Interviewer: The target is PolC-type DNA polymerase III from Bacillaceae.

Target sequence: MDFVAIDFETANTNRSSACSIGLVVVRNGKVAEEYYQLIKPNEMYFDPICVRIHGITSEDVKDAPTFHDVWKDISHLLEGKLVIAHNASFDMSVLRHSLDEYQLDYPSFSYNCTVNVSKKTWLGLHSYSLNVVADHLQIEFKHHHALEDAQVAAQVYLQACKHNNVSKHEDLIEKLEIGQGTVYPNGYTPARANKKRSKKKSSAVKVK

Starting binder: QSDYLEDDASPETKAVFVRLVRSTHDFLRGLEDRTFTEANEREMDRLKDAFVADPTKANFEAFLEFVAQF

The predicted pose of the binder on its target:
Amino acid sequence: MDFVAIDFETANTNRSSACSIGLVVVRNGKVAEEYYQLIKPNEMYFDPICVRIHGITSEDVKDAPTFHDVWKDISHLLEGKLVIAHNASFDMSVLRHSLDEYQLDYPSFSYNCTVNVSKKTWLGLHSYSLNVVADHLQIEFKHHHALEDAQVAAQVYLQACKHNNVSKHEDLIEKLEIGQGTVYPNGYTPARANKKRSKKKSSAVKVK
Amino acid sequence: QSDYLEDDASPETKAVFVRLVRSTHDFLRGLEDRTFTEANEREMDRLKDAFVADPTKANFEAFLEFVAQF
Repeated sequence: MDFVAIDFETANTNRSSACSIGLVVVRNGKVAEEYYQLIKPNEMYFDPICVRIHGITSEDVKDAPTFHDVWKDISHLLEGKLVIAHNASFDMSVLRHSLDEYQLDYPSFSYNCTVNVSKKTWLGLHSYSLNVVADHLQIEFKHHHALEDAQVAAQVYLQACKHNNVSKHEDLIEKLEIGQGTVYPNGYTPARANKKRSKKKSSAVKVK
Repeated sequence: QSDYLEDDASPETKAVFVRLVRSTHDFLRGLEDRTFTEANEREMDRLKDAFVADPTKANFEAFLEFVAQF
């Protein structure tokens, strides 16, 4: 099973305010490559709440590369791949807004949300935040570090596949009756918690 | 110490933190993946409302500790 886990931390509530990124490349069910980078956002306003949560300050990123520079290093890791994220709508929104801010083309990939996967795999948790799912699986980690969060999300996904006795992404989403999202040039479709939806509903394509 | 609120902070500083807590709450309530249960959404609302009504250090830390779990 091959996929890439992604996680962002943001400086504030603007979707383009990424201040760190973590990637975990999984090949044949094993971690093959890891990437971590602090990012200098265009807006150097760091919300006190965000700083308290992830510990990254404006001083930490003042000499960091921009998202434009980081993208040159990582875009090939996502192209044509299956991507996973915990709360994928958040990380995919951050990615798209960051690409839009620098007028960069969207890559083509599919993605699954580990919140959607976890809700259908381990029933009855009081929340499906990454730390609660990790505690259920007895995985210890440091919260709100983009690489560690991506590592845990990758393990959550692998353990969900094992629990559901599937070895292919297609079989997982079919068994759990969830919708896979996509990113592609000029658009995206969201990952969905329930595959069954109204016949009159089609995937939304958002203009910037 | 811009990431902390003290009880002797000026009214202007407290107003900034009220705006930050409202903005964070609105952002989290807008997430599509529905990470939160209904009970957790109610608790987040309660903690936000408590801080807005009485912007103390303790009420800020309670909101922060709750949202930091997620």

All structures and binding effects here are computed, and none of these binders has been made or tested.

The first round swaps F27->H in the binder's first helix. What happens?

Designer: The variant is predicted to bind more weakly than the start. F27 rests against the target's T13, R15 and F90, whereas with histidine the binder cannot be placed reliably. That patch probably prefers the larger, less polar ring, so F27 stays.

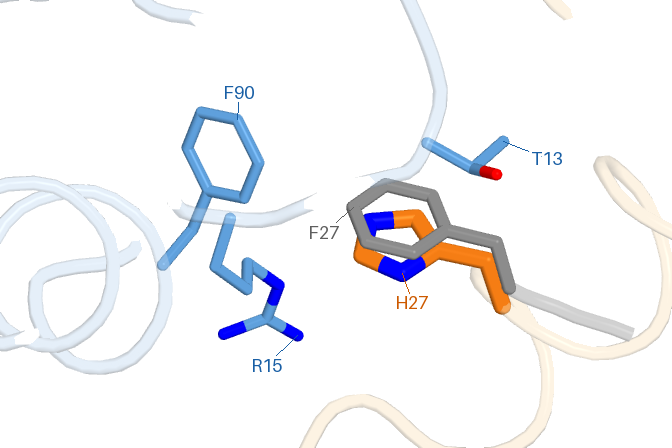
F27->H, with the old side chain in gray, the new one in orange, and target residues T13, R15 and F90 in blue. Here and below, any dashes link polar atoms that lie close in one sampled model; the discussion ignores those that don't recur across predictions.

Interviewer: What about S2->A, in the binder's opening loop?

Designer: Predicted binding is essentially unchanged. Serine and alanine both just graze the target's P48, suggesting that the hydroxyl contributes little. The swap is not kept.

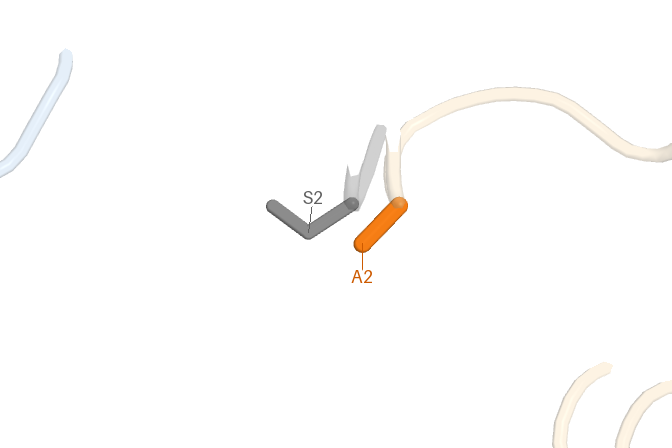
S2->A, with no target residue near enough to draw.

Interviewer: And L64->R, in the third helix?

Designer: That is expected to reduce affinity. Leucine nestles against the target's I49 and R52, while the arginine variant has no dependable bound arrangement. A positive charge plausibly fits poorly beside a hydrophobic side chain and another arginine.

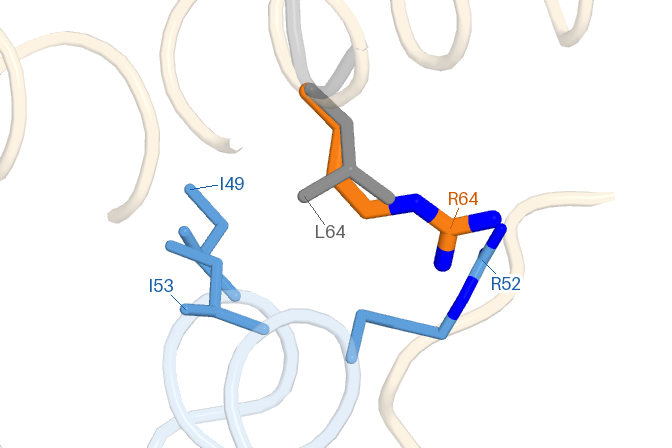
L64->R, laid onto the earlier design's pose, with target residues I49, R52 and I53.

Interviewer: How does R34->Q fare, in the loop after the first helix?

Designer: It is predicted to bind about equally well. The hydrogen bond to the target's K119 comes from the binder's backbone, so glutamine makes it too. Elsewhere, binder F70 loses contact with target S127, at no evident cost. R34 stays.

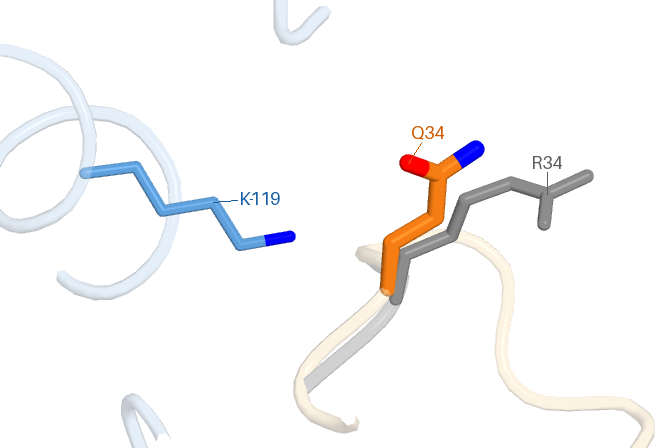
R34->Q beside target residue K119.

Interviewer: What does L64->K do?

Designer: Predicted binding is reduced. Leucine's fit against target I49 and R52 again gives way to an uncertain placement. Both positively charged replacements fall short, which suggests that this position needs a nonpolar side chain.

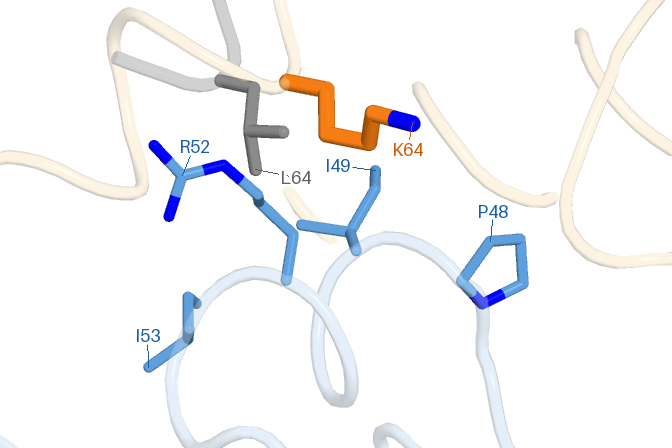
L64->K with target residues P48, I49, R52 and I53.

Interviewer: Back in the loop after the first helix, what comes of T35->P?

Designer: It is predicted to bind much more tightly, and becomes the best design so far. Threonine's hydrogen bond to target N87 goes, but proline keeps the backbone-to-backbone hydrogen bond with Y128 and the contact with S129, and now also leans against Y128. Its ring restricts the backbone, which may hold the loop in a shape suited to binding.

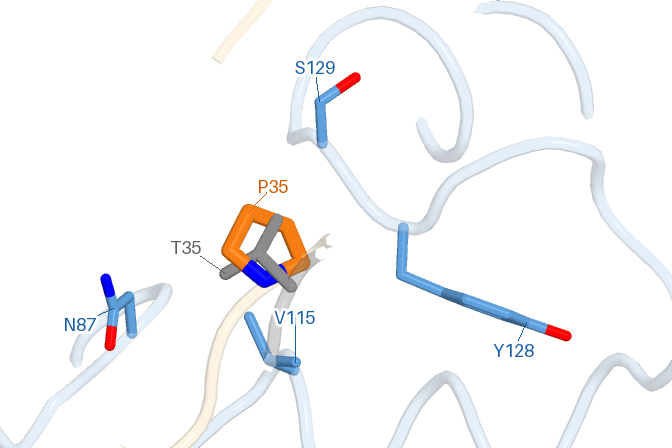
T35->P with target residues N87, V115, Y128 and S129.

Interviewer: With P35 in place, what about its neighbor, R34->F?

Designer: Predicted binding is sharply reduced. The backbone hydrogen bond to target K119 disappears, and phenylalanine only skims N87, V115 and K119. Since glutamine is tolerated, the cause is probably the bulky ring disturbing the loop rather than the loss of charge.

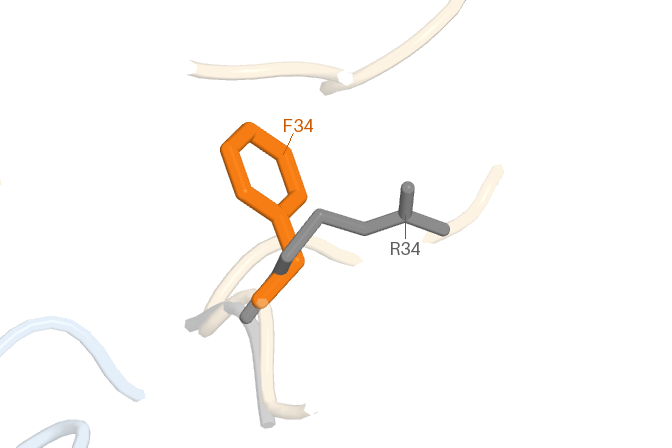
R34->F, with no target residue within drawing range.

Interviewer: And F63->V, in the third helix?

Designer: This variant is predicted to bind more weakly. Phenylalanine lies against the target's I49, but valine makes no lasting contact, presumably because it is too short. Binder V67 gains a contact with target I53, which apparently does not compensate.

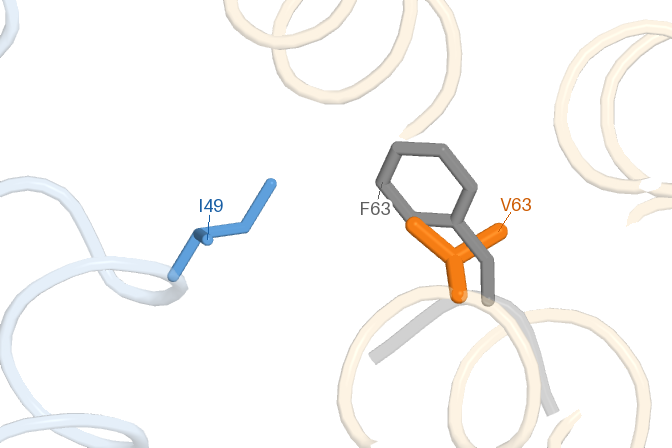
F63->V beside target residue I49.

Interviewer: What happens with L31->K, just past the first helix?

Designer: The swap is expected to reduce affinity. Leucine sits against the target's F90, whereas lysine merely brushes S89. The likely cost is the lost hydrophobic contact with that aromatic ring.

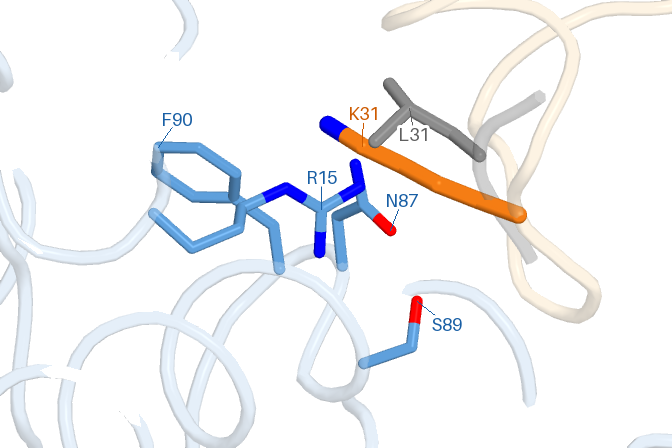
L31->K with target residues R15, N87, S89 and F90.

Interviewer: Within the first helix, how does V21->Y turn out?

Designer: It is predicted to bind far more weakly. Valine only just reaches target I49, and with tyrosine no convincing complex emerges. There may be no room for a large ring, though valine's faint contact does not establish the cause.

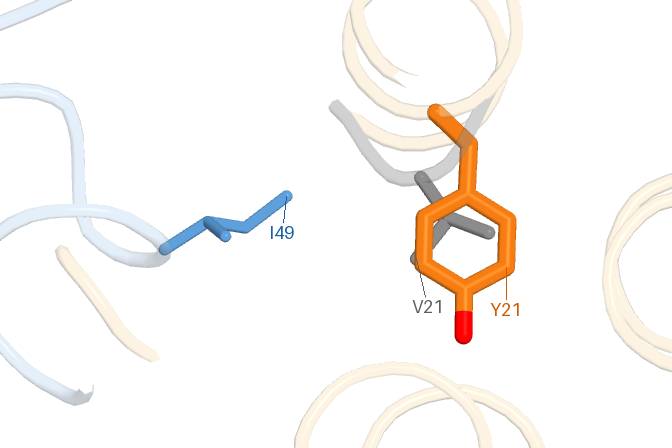
V21->Y beside target residue I49.

Interviewer: What about P35->M in the loop?

Designer: Predicted binding is greatly reduced, so proline stays. Methionine keeps the backbone hydrogen bond to target Y128, still meets Y128 and S129, and adds V115. A hydrogen bond to the backbone of target H126 passes from binder N40 to T37, and binder Q69 loses its backbone bond to target S129. These shifts hardly explain so large a drop, but proline's advantage over both threonine and methionine points to loop rigidity.

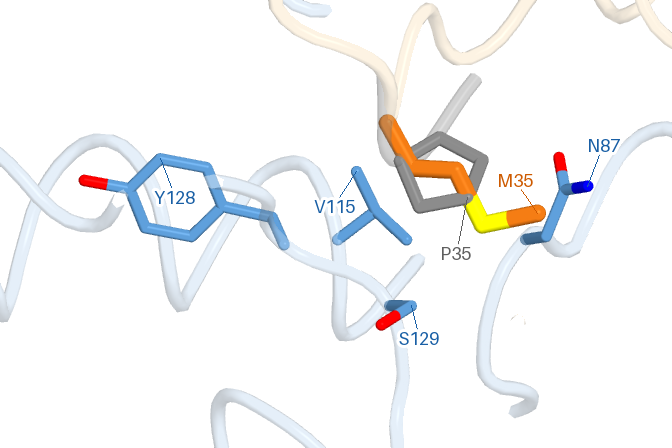
P35->M with target residues N87, V115, Y128 and S129.

Interviewer: And T24->I, in the first helix?

Designer: That is expected to reduce affinity substantially. Threonine tucks against the target's I49, while the isoleucine variant finds no well-defined position. Even beside a hydrophobic partner, threonine's smaller size or its hydroxyl seems to matter.

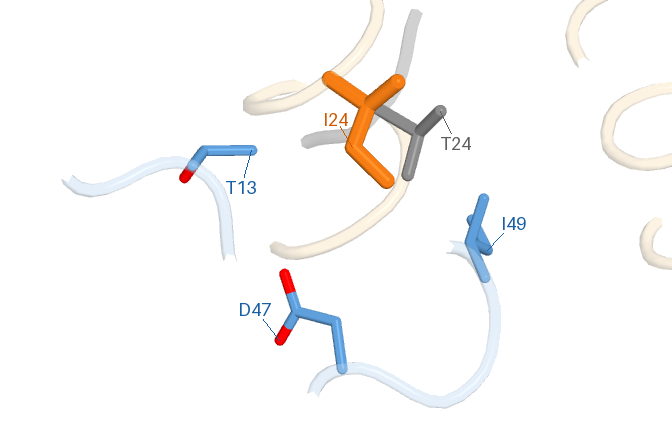
T24->I with target residues T13, D47 and I49.

Interviewer: At the binder's C-terminus, what does F70->R do?

Designer: The design is predicted to bind much more weakly. Phenylalanine lies along target S127 and S129, while arginine makes only glancing contact with those two and L130. A flat ring may cover this loop better than a flexible, charged chain.

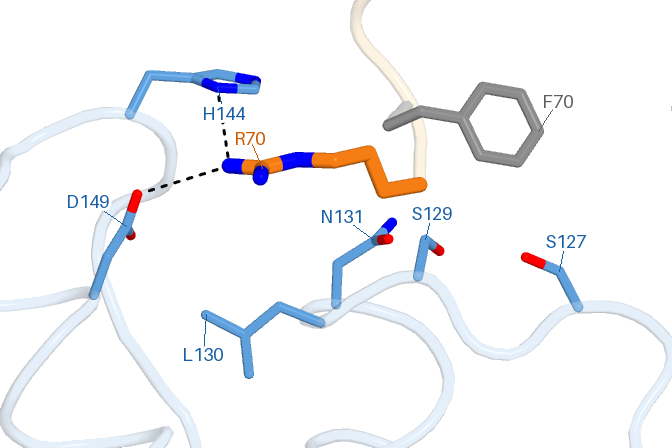
F70->R with target residues including S127, S129 and L130.

Interviewer: How about E32->M, in the loop after the first helix?

Designer: Predicted binding is reduced. Glutamate scarcely reaches target S89, and methionine settles against P190, so the contacts do not explain the decline. The best design so far still carries only T35->P.

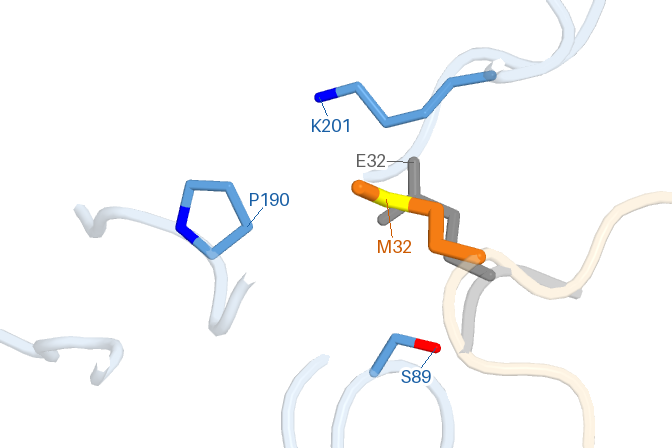
E32->M with target residues S89, P190 and K201.

Interviewer: In the opening loop, what comes of D3->Y?

Designer: This swap is expected to enhance affinity, and it is carried forward. Like aspartate, tyrosine contacts the target's P48, V51 and R52 and hydrogen-bonds to R52 through its backbone. It also reaches T57. The broad ring probably covers this largely nonpolar patch better than a short, charged side chain.

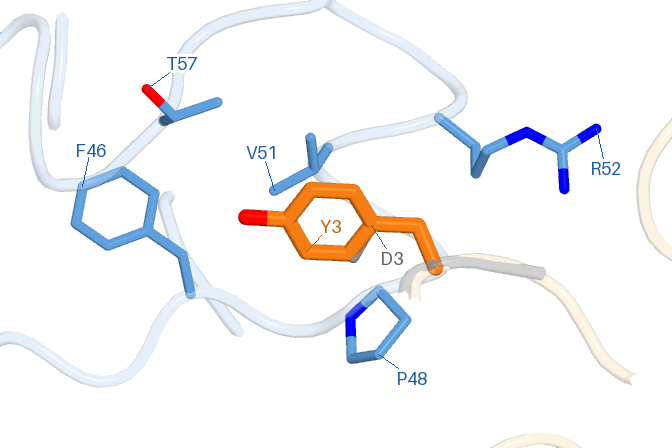
D3->Y with target residues F46, P48, V51, R52 and T57.

Interviewer: And F36->Y, in the loop beside the binder's P35?

Designer: Predicted binding stays about level. Either ring has only marginal contact with target K119, so the added hydroxyl appears to find no useful partner. F36 is retained.

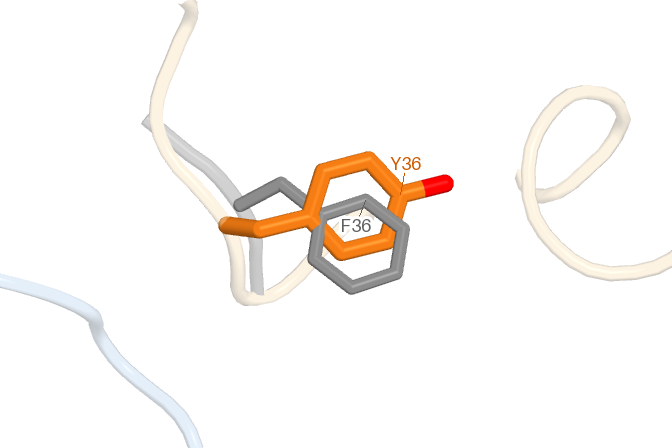
F36->Y, with no target residue close enough to show.

Interviewer: What happens with L20->S, in the first helix?

Designer: Predicted binding is improved, making this the best design so far. Leucine's contact with target P48 is replaced by a hydrogen bond from serine to target D47. A small hydroxyl donor suits a carboxylate, and this may outweigh both the lost contact and the loss of binder N40's hydrogen bond to the backbone of target H126.

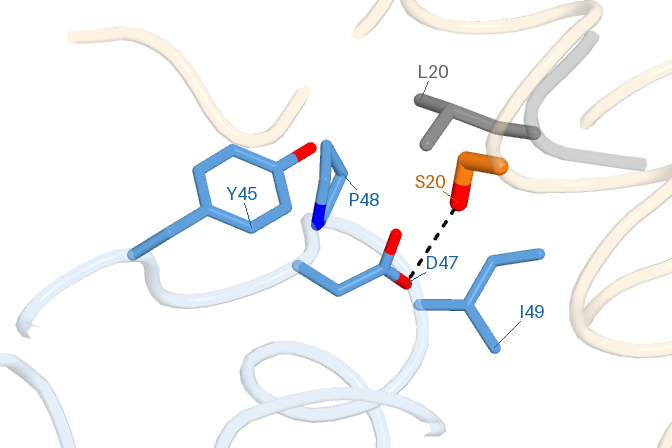
L20->S with target residues Y45, D47, P48 and I49.

Interviewer: How does R34->S fare in the loop?

Designer: Predicted binding is practically unchanged, so R34 remains. Serine preserves the backbone hydrogen bond to target K119, as glutamine does. Binder Q69 gains a backbone hydrogen bond to target N131, and binder F70 a contact with target S127, without a clear benefit.

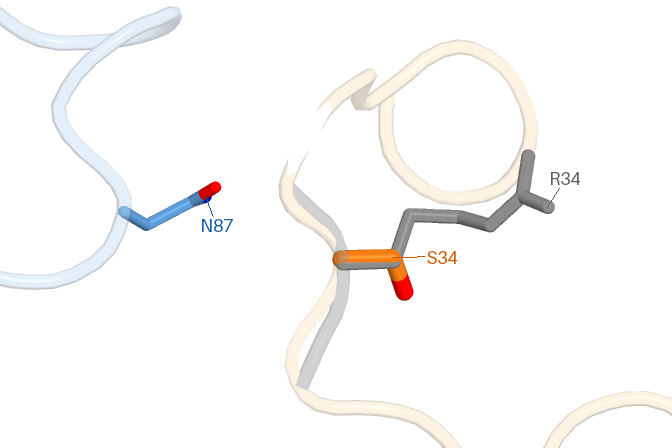
R34->S beside target residue N87.

Interviewer: Which design comes out best overall?

Designer: The one combining T35->P, D3->Y and L20->S, which is predicted to bind far more tightly than the start and has a confidently modelled interface.

Its sequence: QSYYLEDDASPETKAVFVRSVRSTHDFLRGLEDRPFTEANEREMDRLKDAFVADPTKANFEAFLEFVAQF

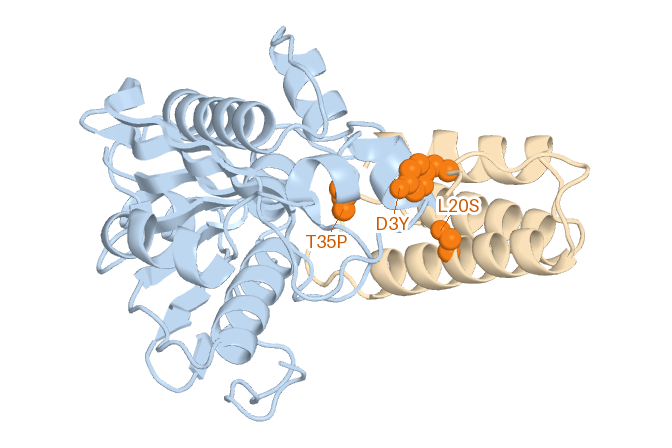
The whole final complex, with the target in pale blue, the binder in pale orange, and the side chains changed by D3->Y, L20->S and T35->P as orange spheres.

Interviewer: So what does this target want from a binder?

Designer: The predictions favor mostly nonpolar and aromatic cover for the target's P48, I49, V51 and R52, supplied by the binder's Y3, Y4, F17, F60, F63 and L64, along with the compact T24. Polar partners complete that region: binder S20 with target D47, S23 with target T13, and E61 in a salt bridge with target R52. The target's F90 is best met by the hydrophobic F27 and L31.

In the binder's central loop, they favor proline at 35 against target Y128 and S129, while D33 hydrogen-bonds to target A88 and S89. Position 34 reaches target K119 through its backbone and accepts arginine, glutamine or serine. The backbones of binder A68 and Q69 add hydrogen bonds to target H144 and S129.

On the binder, the predictions argue against positive charges at 31, 64 and 70, aromatic rings at 21 and 34, isoleucine at 24, histidine at 27, valine at 63, and methionine at 32 or 35, even though methionine adds a contact in both places.